# A nanobody against a pyridoxamine 5'-phosphate oxidase family protein

One glutamate stood out on this target, a pyridoxamine 5'-phosphate oxidase family protein: it offered the starting nanobody both a charged side chain and a backbone hydrogen bond. All structures and binding outcomes here were computed, and none was measured.

Target: MADAQNIFETVLLKSDTCTLATASLKGKPEAATIQYAADEMFRLYFESFPSYRKYKNISVNPQASVVVTREGNTVQMDGVIVELSGKDAEAAKQQLVAKFGIGIGYLLQPDVLFFRFTPTWIRVLVSGTYPPKYVIIKE

Starting nanobody: QVQLQESGGGLVQAGGSLRLSCAASGSISDDDILGWYRQAPGKQREFVAISVDGVTNAAGSVKGRFTISRDNAKNTVYLQMNSLEPEDTAVYYCNVVTTEGNYWGQGTQVTVSA

Predicted structure:
């Protein structure tokens, strides 16, 4: 358990991108790579734009999944996304700037939107074992 | 186990307002994810509003008209529905996700007449 928790935290904190899966109201999936920043409760912050398919999905279906793989270890999460506004959006912007720098042109666009993914289920695949070892971190 | 009971549904004319209530049998904590969903006849259940860690969102079709809120002292979740349209006619369901499970109410009918 302690080793799996450390793997989870390392994969999530050391990675710059994840795969985000969203779905339409009727369940049509869409997956995209996103840049993200994690907070101390392992909620993920990211930006998007009103024209993107993921935004359209989030606006009708807050359910999402995230996958991050690093050095053979995989973190899978199910959770929910909310759009942020006001000081919460500003805080998310600051976390992304802190991780990626102020040179990220996307964060300066006037129509940029900020989101938070909150995990409700977390599983880690630990590399280097057979059969594959899965450890539930949060359920 | 949390049991959820919706109330406040009924018949209302277009342009009207209605407030739905969802009473929970157990304590609702600030960490719980609160939601409202709806299902019209012949359609899939769809997202209406959600509250996560003090941040609320509403679905695009009802944004600006519907607002989720809570009263922790009463263990109650609310949905304030303003500027109702006939397309809002559906059974509305309360949803609470806790560390122990994912719970749904039995639903309350909202009917919006032209």
């Amino acid at each position: 358990m302690a080793d799996a928790q450390n793997i989870f935290e390392t994969v999530l904190l050391k990675s710059d991108t994840c795969t985000l899966a969203t779905a339409s109201l009727k369940g049509k999936p869409e997956a995209a790579t996103i840049q993200y920043a994690a907070d101390e409760m392992f909620r993920l912050y990211f930006e998007s734009f009103p024209s993107y398919r993921k935004y359209k999905n989030i606006s009708v279906n807050p359910q999402a999944s995230v996958v991050v793989t690093r050095e053979g270890n995989t973190v899978q999460m199910d959770g929910v996304i909310v759009e942020l506004s006001g000081k919460d959006a500003e805080a998310a912007k600051q976390q992304l700037v802190a991780k990626f720098g102020i040179g990220i042109g996307y964060l300066l666009q006037p129509d940029v939107l900020f989101f938070r993914f909150t995990p409700t289920w977390i599983r880690v695949l630990v590399s280097g074992t057979y059969p594959p070892k899965y450890v539930i971190i949060k359920e | 186990q949390v049991q959820l009971q919706e109330s406040g549904g009924g018949l209302v004319q277009a342009g009207g307002s209605l407030r739905l209530s969802c009473a929970a049998s157990g304590s609702i904590s600030d960490d719980d994810i609160l939601g409202w969903y709806r299902q019209a006849p012949g359609k899939q259940r769809e997202f209406v509003a959600i509250s996560v860690d003090g941040v609320t969102n509403a679905a695009g079709s009802v944004k600006g008209r519907f607002t989720i809120s809570r009263d922790n002292a009463k263990n109650t979740v609310y949905l304030q529905m303003n500027s109702l349209e006939p397309e809002d006619t559906a059974v509305y369901y309360c949803n609470v996700v806790t560390t122990e499970g994912n719970y749904w109410g039995q639903g309350t009918q909202v009917t919006v007449s032209a």

Numbering is sequential along each chain, and every swap is in the binder. The glutamate, target Glu83, met binder Lys63 and Asn57. CDR2 covered the target's Val80 and Val82 and reached its Arg43 and Arg116.

## The Glu83 strand and CDR3

Thr56→Gly/Asn57→Ser, in CDR2, came out ahead in the prediction and became the working design. Ser57 kept the asparagine's contacts with target Val82 and Glu83, including the backbone hydrogen bond. Gly56 brushed Glu83, where threonine had made no lasting contact, while binder Val55 lost target Leu84. Smaller residues may have let the loop settle closer.

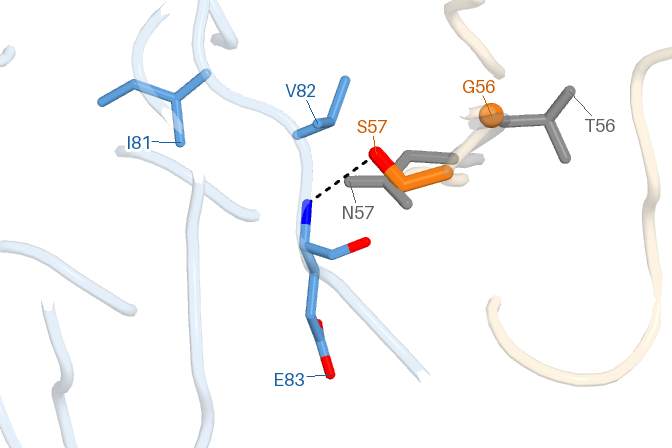
Asn57→Ser and Thr56→Gly beside target Ile81, Val82 and Glu83, with old side chains gray, new ones orange and the target blue. These views use one predicted model apiece and draw its polar contacts as dashes; the text counts only contacts that most of the models share.

For Val97→Ile/Thr99→Ser, in CDR3, the predicted effect was positive, and both were kept. Neither old residue had steadily touched the target, and afterwards only Ser99 grazed its Glu139. The contacts hardly explained the gain.

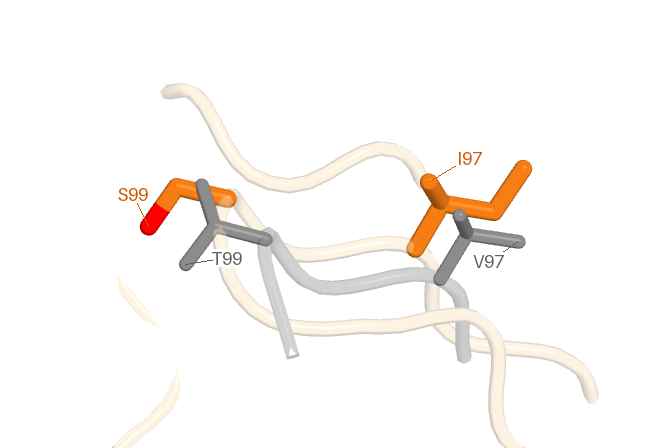
Thr99→Ser and Val97→Ile, with no target residue close enough to draw.

## The patch around Val80 and Val82

The mutant Ile33→Gly/Ile50→Leu/Ala59→His fell far behind in the prediction, with no reliable binding arrangement. CDR2's Ile50 had rested against target Pro62 and Val80, CDR1's Ile33 had skimmed Val80 and Thr120, and Ala59 had lain just beside target Ser59. Disturbed hydrophobic packing was plausible, but no single swap could be blamed.

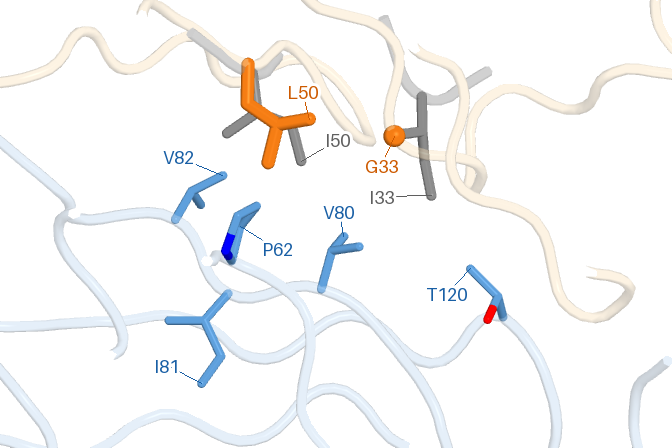
Ile50→Leu and Ile33→Gly near target Pro62, Val80, Val82 and Thr120.

Ile50→Phe/Val55→Tyr had a strongly negative predicted effect, and the complex could not be modelled with confidence. The rings may have been too bulky for the spaces that Ile50 had filled at target Pro62 and Val80, and Val55 at Val82 and Arg116.

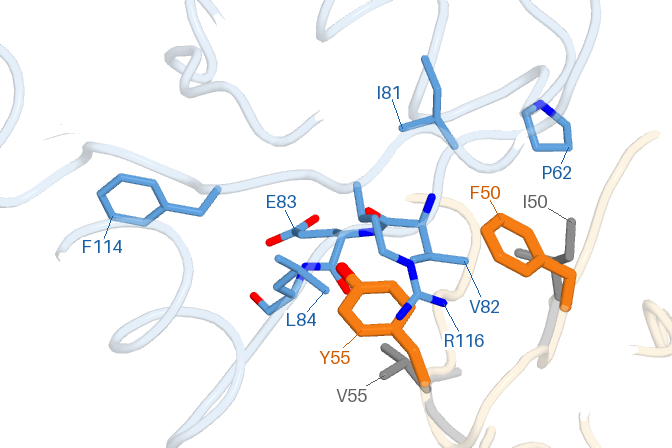
Val55→Tyr and Ile50→Phe, overlaid on the earlier pose near target Pro62, Val82 and Arg116.

With Ile33→Val/Val55→Ala/Gly56→Ser, the prediction came out ahead, giving a new working design. Val33 sat more firmly on target Val80 than isoleucine had. Ala55 traded valine's packing for light contact with target Val82, Leu84, Asp88 and Arg116, and Ser56 brushed Val82 as well as Glu83. Binder Asp53 gained a backbone hydrogen bond to Arg116, suggesting that the trimmed loop seated better.

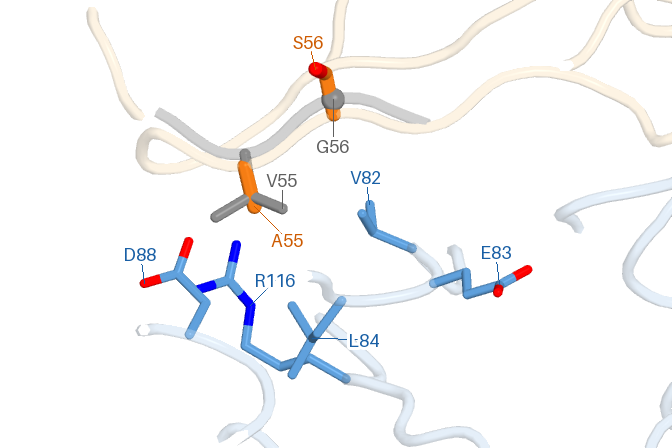
Val55→Ala and Gly56→Ser beside target Val82, Glu83, Leu84, Asp88 and Arg116.

The predicted effect of Leu34→Val/Ser56→Gly/Glu100→Arg was positive, and all three were carried forward. Gly56 made the same faint contacts with target Val82 and Glu83 as serine. Positions 34 in CDR1 and 100 in CDR3 had no steady partner before or after, so the contacts left this gain unexplained.

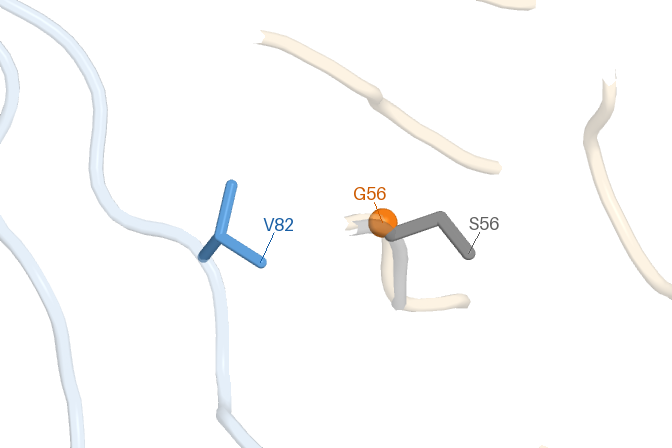
Ser56→Gly beside target Val82.

## The arginine side and CDR1

Val33→Ala/Asp53→Lys/Ala55→Glu landed far behind in the prediction and yielded no trustworthy complex. Lysine put a positive charge where Asp53 had formed a salt bridge with target Arg43. Glu55 brought bulk and negative charge near target Asp88, and Ala33 offered Val80 less surface. Any of these could have contributed.

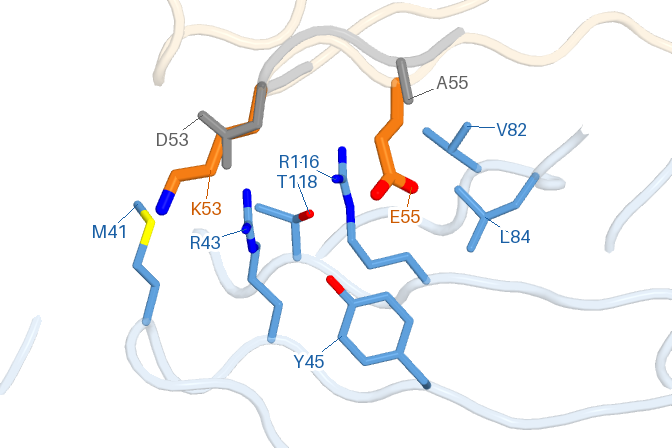
Asp53→Lys and Ala55→Glu, overlaid on the earlier pose near target Arg43, Leu84 and Arg116.

Asp30→Tyr/Asp31→Asn/Asp53→Glu came out about level and was not adopted. Glu53 preserved the bonds to target Arg43 and Arg116, added a salt bridge to Lys138 and leaned on Thr118. In CDR1, Tyr30 and Asn31 grazed target Arg43 and Lys138 respectively, where the aspartates had had no steady partners. The extra contacts brought no net predicted benefit.

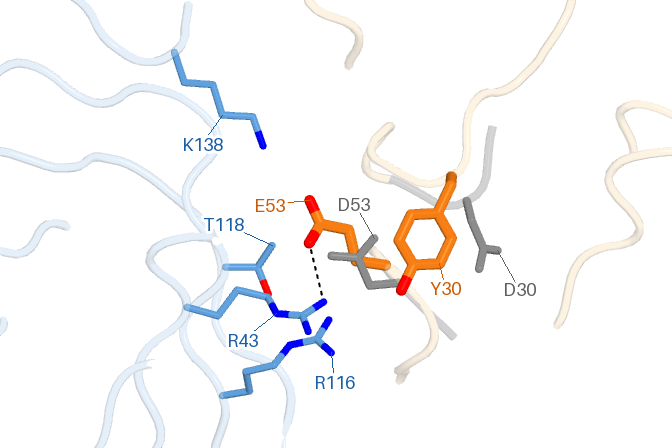
Asp53→Glu and Asp30→Tyr with target Arg43, Arg116, Thr118 and Lys138.

## CDR2 and its surroundings

The prediction put Ile50→Leu/Gly56→Ser/Ser57→Asp far behind. Asp57 retained the hydrogen bond to the backbone of target Glu83 and added packing with Val82, but placed its charge close to Glu83's own. Leu50 held target Pro62 while shifting from Val80 to Val82, Ser56 brushed only Glu83, and binder Gln44 gained contact with target Lys26. Repulsion and altered packing were both plausible costs.

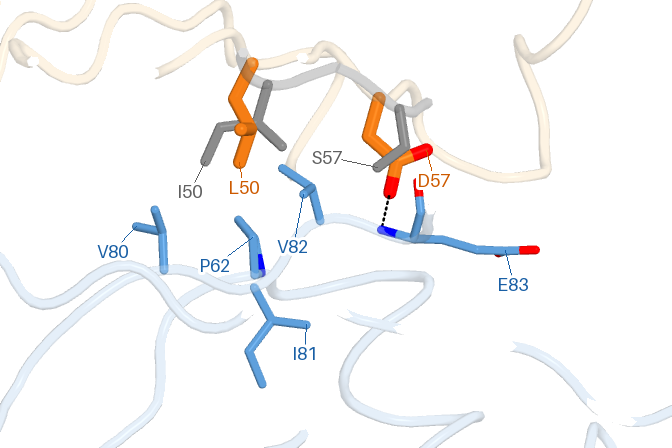
Ile50→Leu and Ser57→Asp along target Pro62, Val80, Val82 and Glu83.

For Ala55→Asp/Ser57→His, the predicted effect was sharply negative, with no dependable placement on the target. Aspartate may have been repelled by target Asp88, which alanine had lightly touched. Histidine may have crowded the spot where serine had bonded to Glu83.

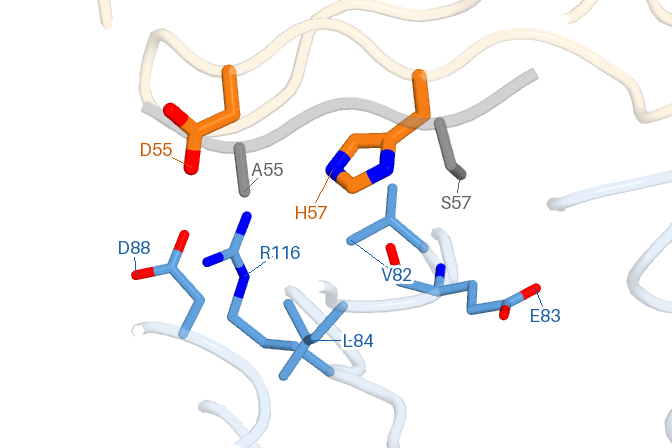
Ser57→His and Ala55→Asp near target Val82, Glu83, Asp88 and Arg116.

Ile28→Leu/Ser29→Asn/Ala58→Ser made essentially no predicted difference, so the working design stood. These CDR1 and CDR2 positions lacked stable target contacts with either set of side chains.

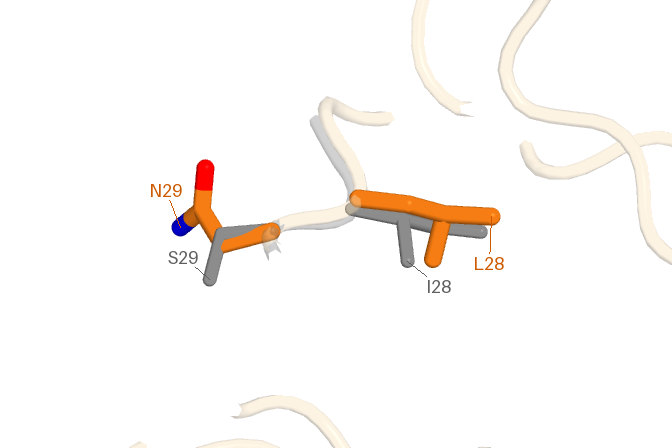
Ile28→Leu and Ser29→Asn, with no target residue within drawing range.

The mutant Val52→Ile/Gly56→Leu trailed badly in the prediction, and its position on the target was uncertain. Val52 had lain against target Thr118 and made a backbone hydrogen bond to Arg116, while Gly56 had skimmed Val82 and Glu83. Added bulk at either position could have pushed the loop away.

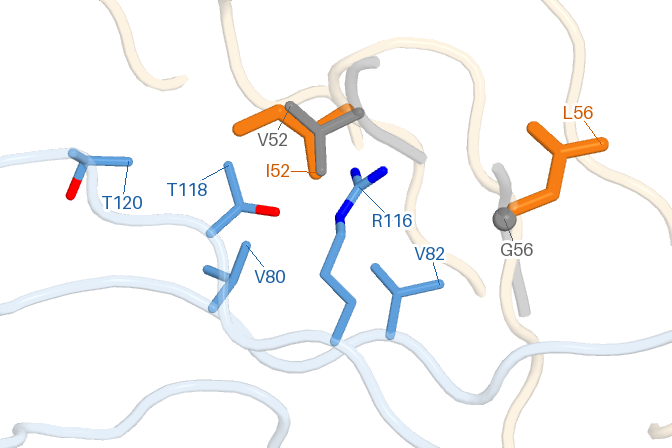
Val52→Ile and Gly56→Leu near target Val80, Val82, Arg116 and Thr118.

A large negative effect was predicted for Asp53→Thr/Gly56→Pro/Ser57→Ile, which gave no credible complex. Threonine could not replace the salt bridge to target Arg43, and isoleucine lacked serine's hydroxyl beside Glu83. Proline also restricted the backbone where glycine had left it free.

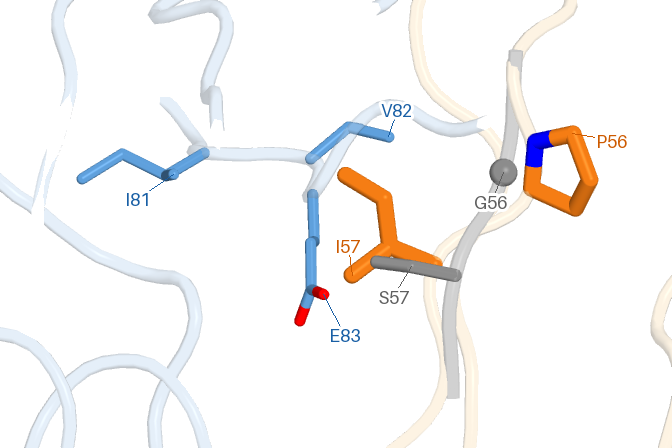
Ser57→Ile and Gly56→Pro, overlaid on the earlier pose beside target Ile81, Val82 and Glu83.

Asp53→Glu/Ala55→Pro/Gly56→Ser came out far behind in the prediction. Glu53 kept the salt bridge to target Arg43 but lost the backbone bond to Arg116. Pro55 pressed against target Leu84, Asp88 and Arg116, which alanine had only grazed, and Ser56 matched glycine's contacts. Since Glu53 and Ser56 had each been tolerated in other combinations, distortion by proline was the likeliest cause.

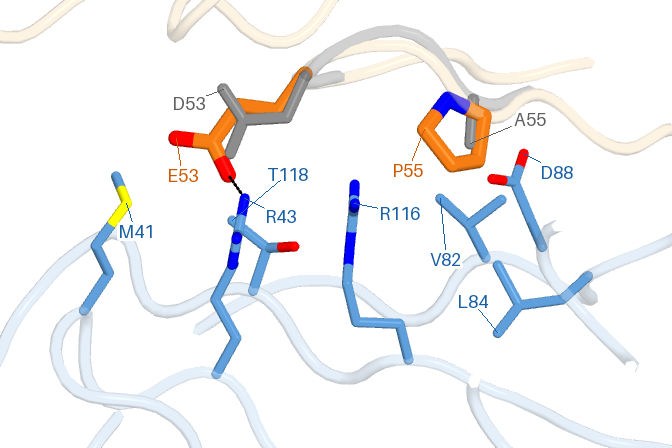
Ala55→Pro and Asp53→Glu among target Arg43, Leu84, Asp88 and Arg116.

Ala55→Val/Ser57→Leu was strongly negative in the prediction, leaving the binding mode unresolved. Valine had been accommodated at 55 in earlier designs, so suspicion fell more on Leu57, whose side chain could not hydrogen-bond to target Glu83. Its role was not isolated, however.

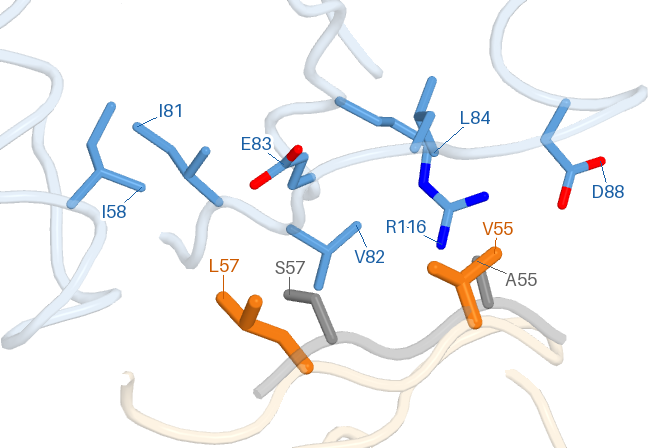
Ala55→Val and Ser57→Leu near target Val82, Glu83, Leu84 and Arg116.

## The helix at Ser59 and Val60

With Ala59→Leu/Ser99→Lys, the design dropped far behind in the prediction. Where alanine had brushed target Ser59, leucine lay against target Val60, and binder Gly60 lost its backbone-to-backbone hydrogen bond with Ser59. Lys99 merely grazed target Glu139, as serine had. The larger residue at 59 probably displaced the binder's backbone.

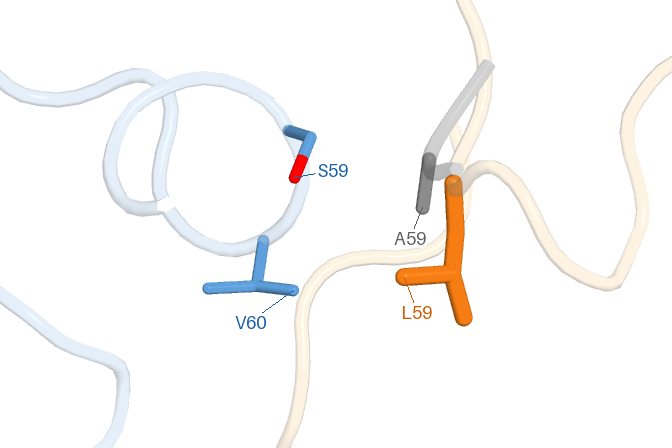
Ala59→Leu beside target Ser59 and Val60.

## What the target wants

The best design carried Ile33→Val/Leu34→Val/Val55→Ala/Thr56→Gly/Asn57→Ser/Val97→Ile/Thr99→Ser/Glu100→Arg. It came out far ahead of the start in the prediction, with a confidently modelled interface.

Final nanobody: QVQLQESGGGLVQAGGSLRLSCAASGSISDDDVVGWYRQAPGKQREFVAISVDGAGSAAGSVKGRFTISRDNAKNTVYLQMNSLEPEDTAVYYCNVITSRGNYWGQGTQVTVSA

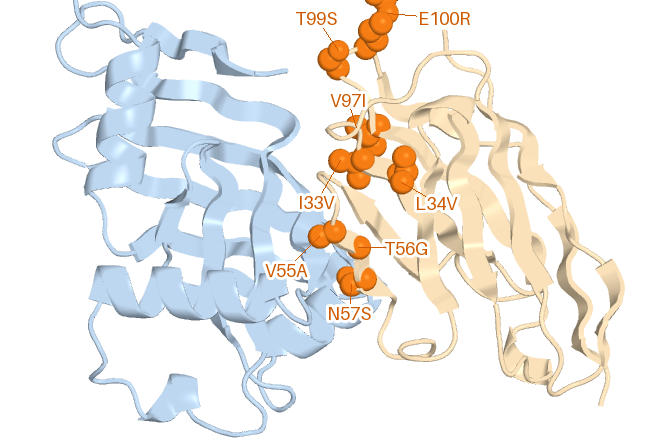
The final complex, with the target pale blue, the binder pale orange and side chains that differ from the start as orange spheres.

The predictions favored compact, branched hydrophobic residues at binder Val33, Ile50 and Val52, covering target Pro62, Val80 and Thr118. They favored an acid at 53 facing Arg43, backbone bonds from 52 and 53 to Arg116, and a small polar residue at 57 for the backbone of Glu83.

The framework carried the rest. Binder Lys63 paired with target Glu83, Gly60 bonded to Ser59, Phe47 covered Val60 and Pro62, and Gln44 and Glu46 met Leu25. None of these was swapped, so alternatives remained untested.

Although swaps were always tested in combination, the predictions favored keeping 55, 56, 57 and 59 small. They argued against replacing Ile50, losing the acid at 53, putting proline at 55 or 56, or bringing negative charge near target Glu83 or Asp88.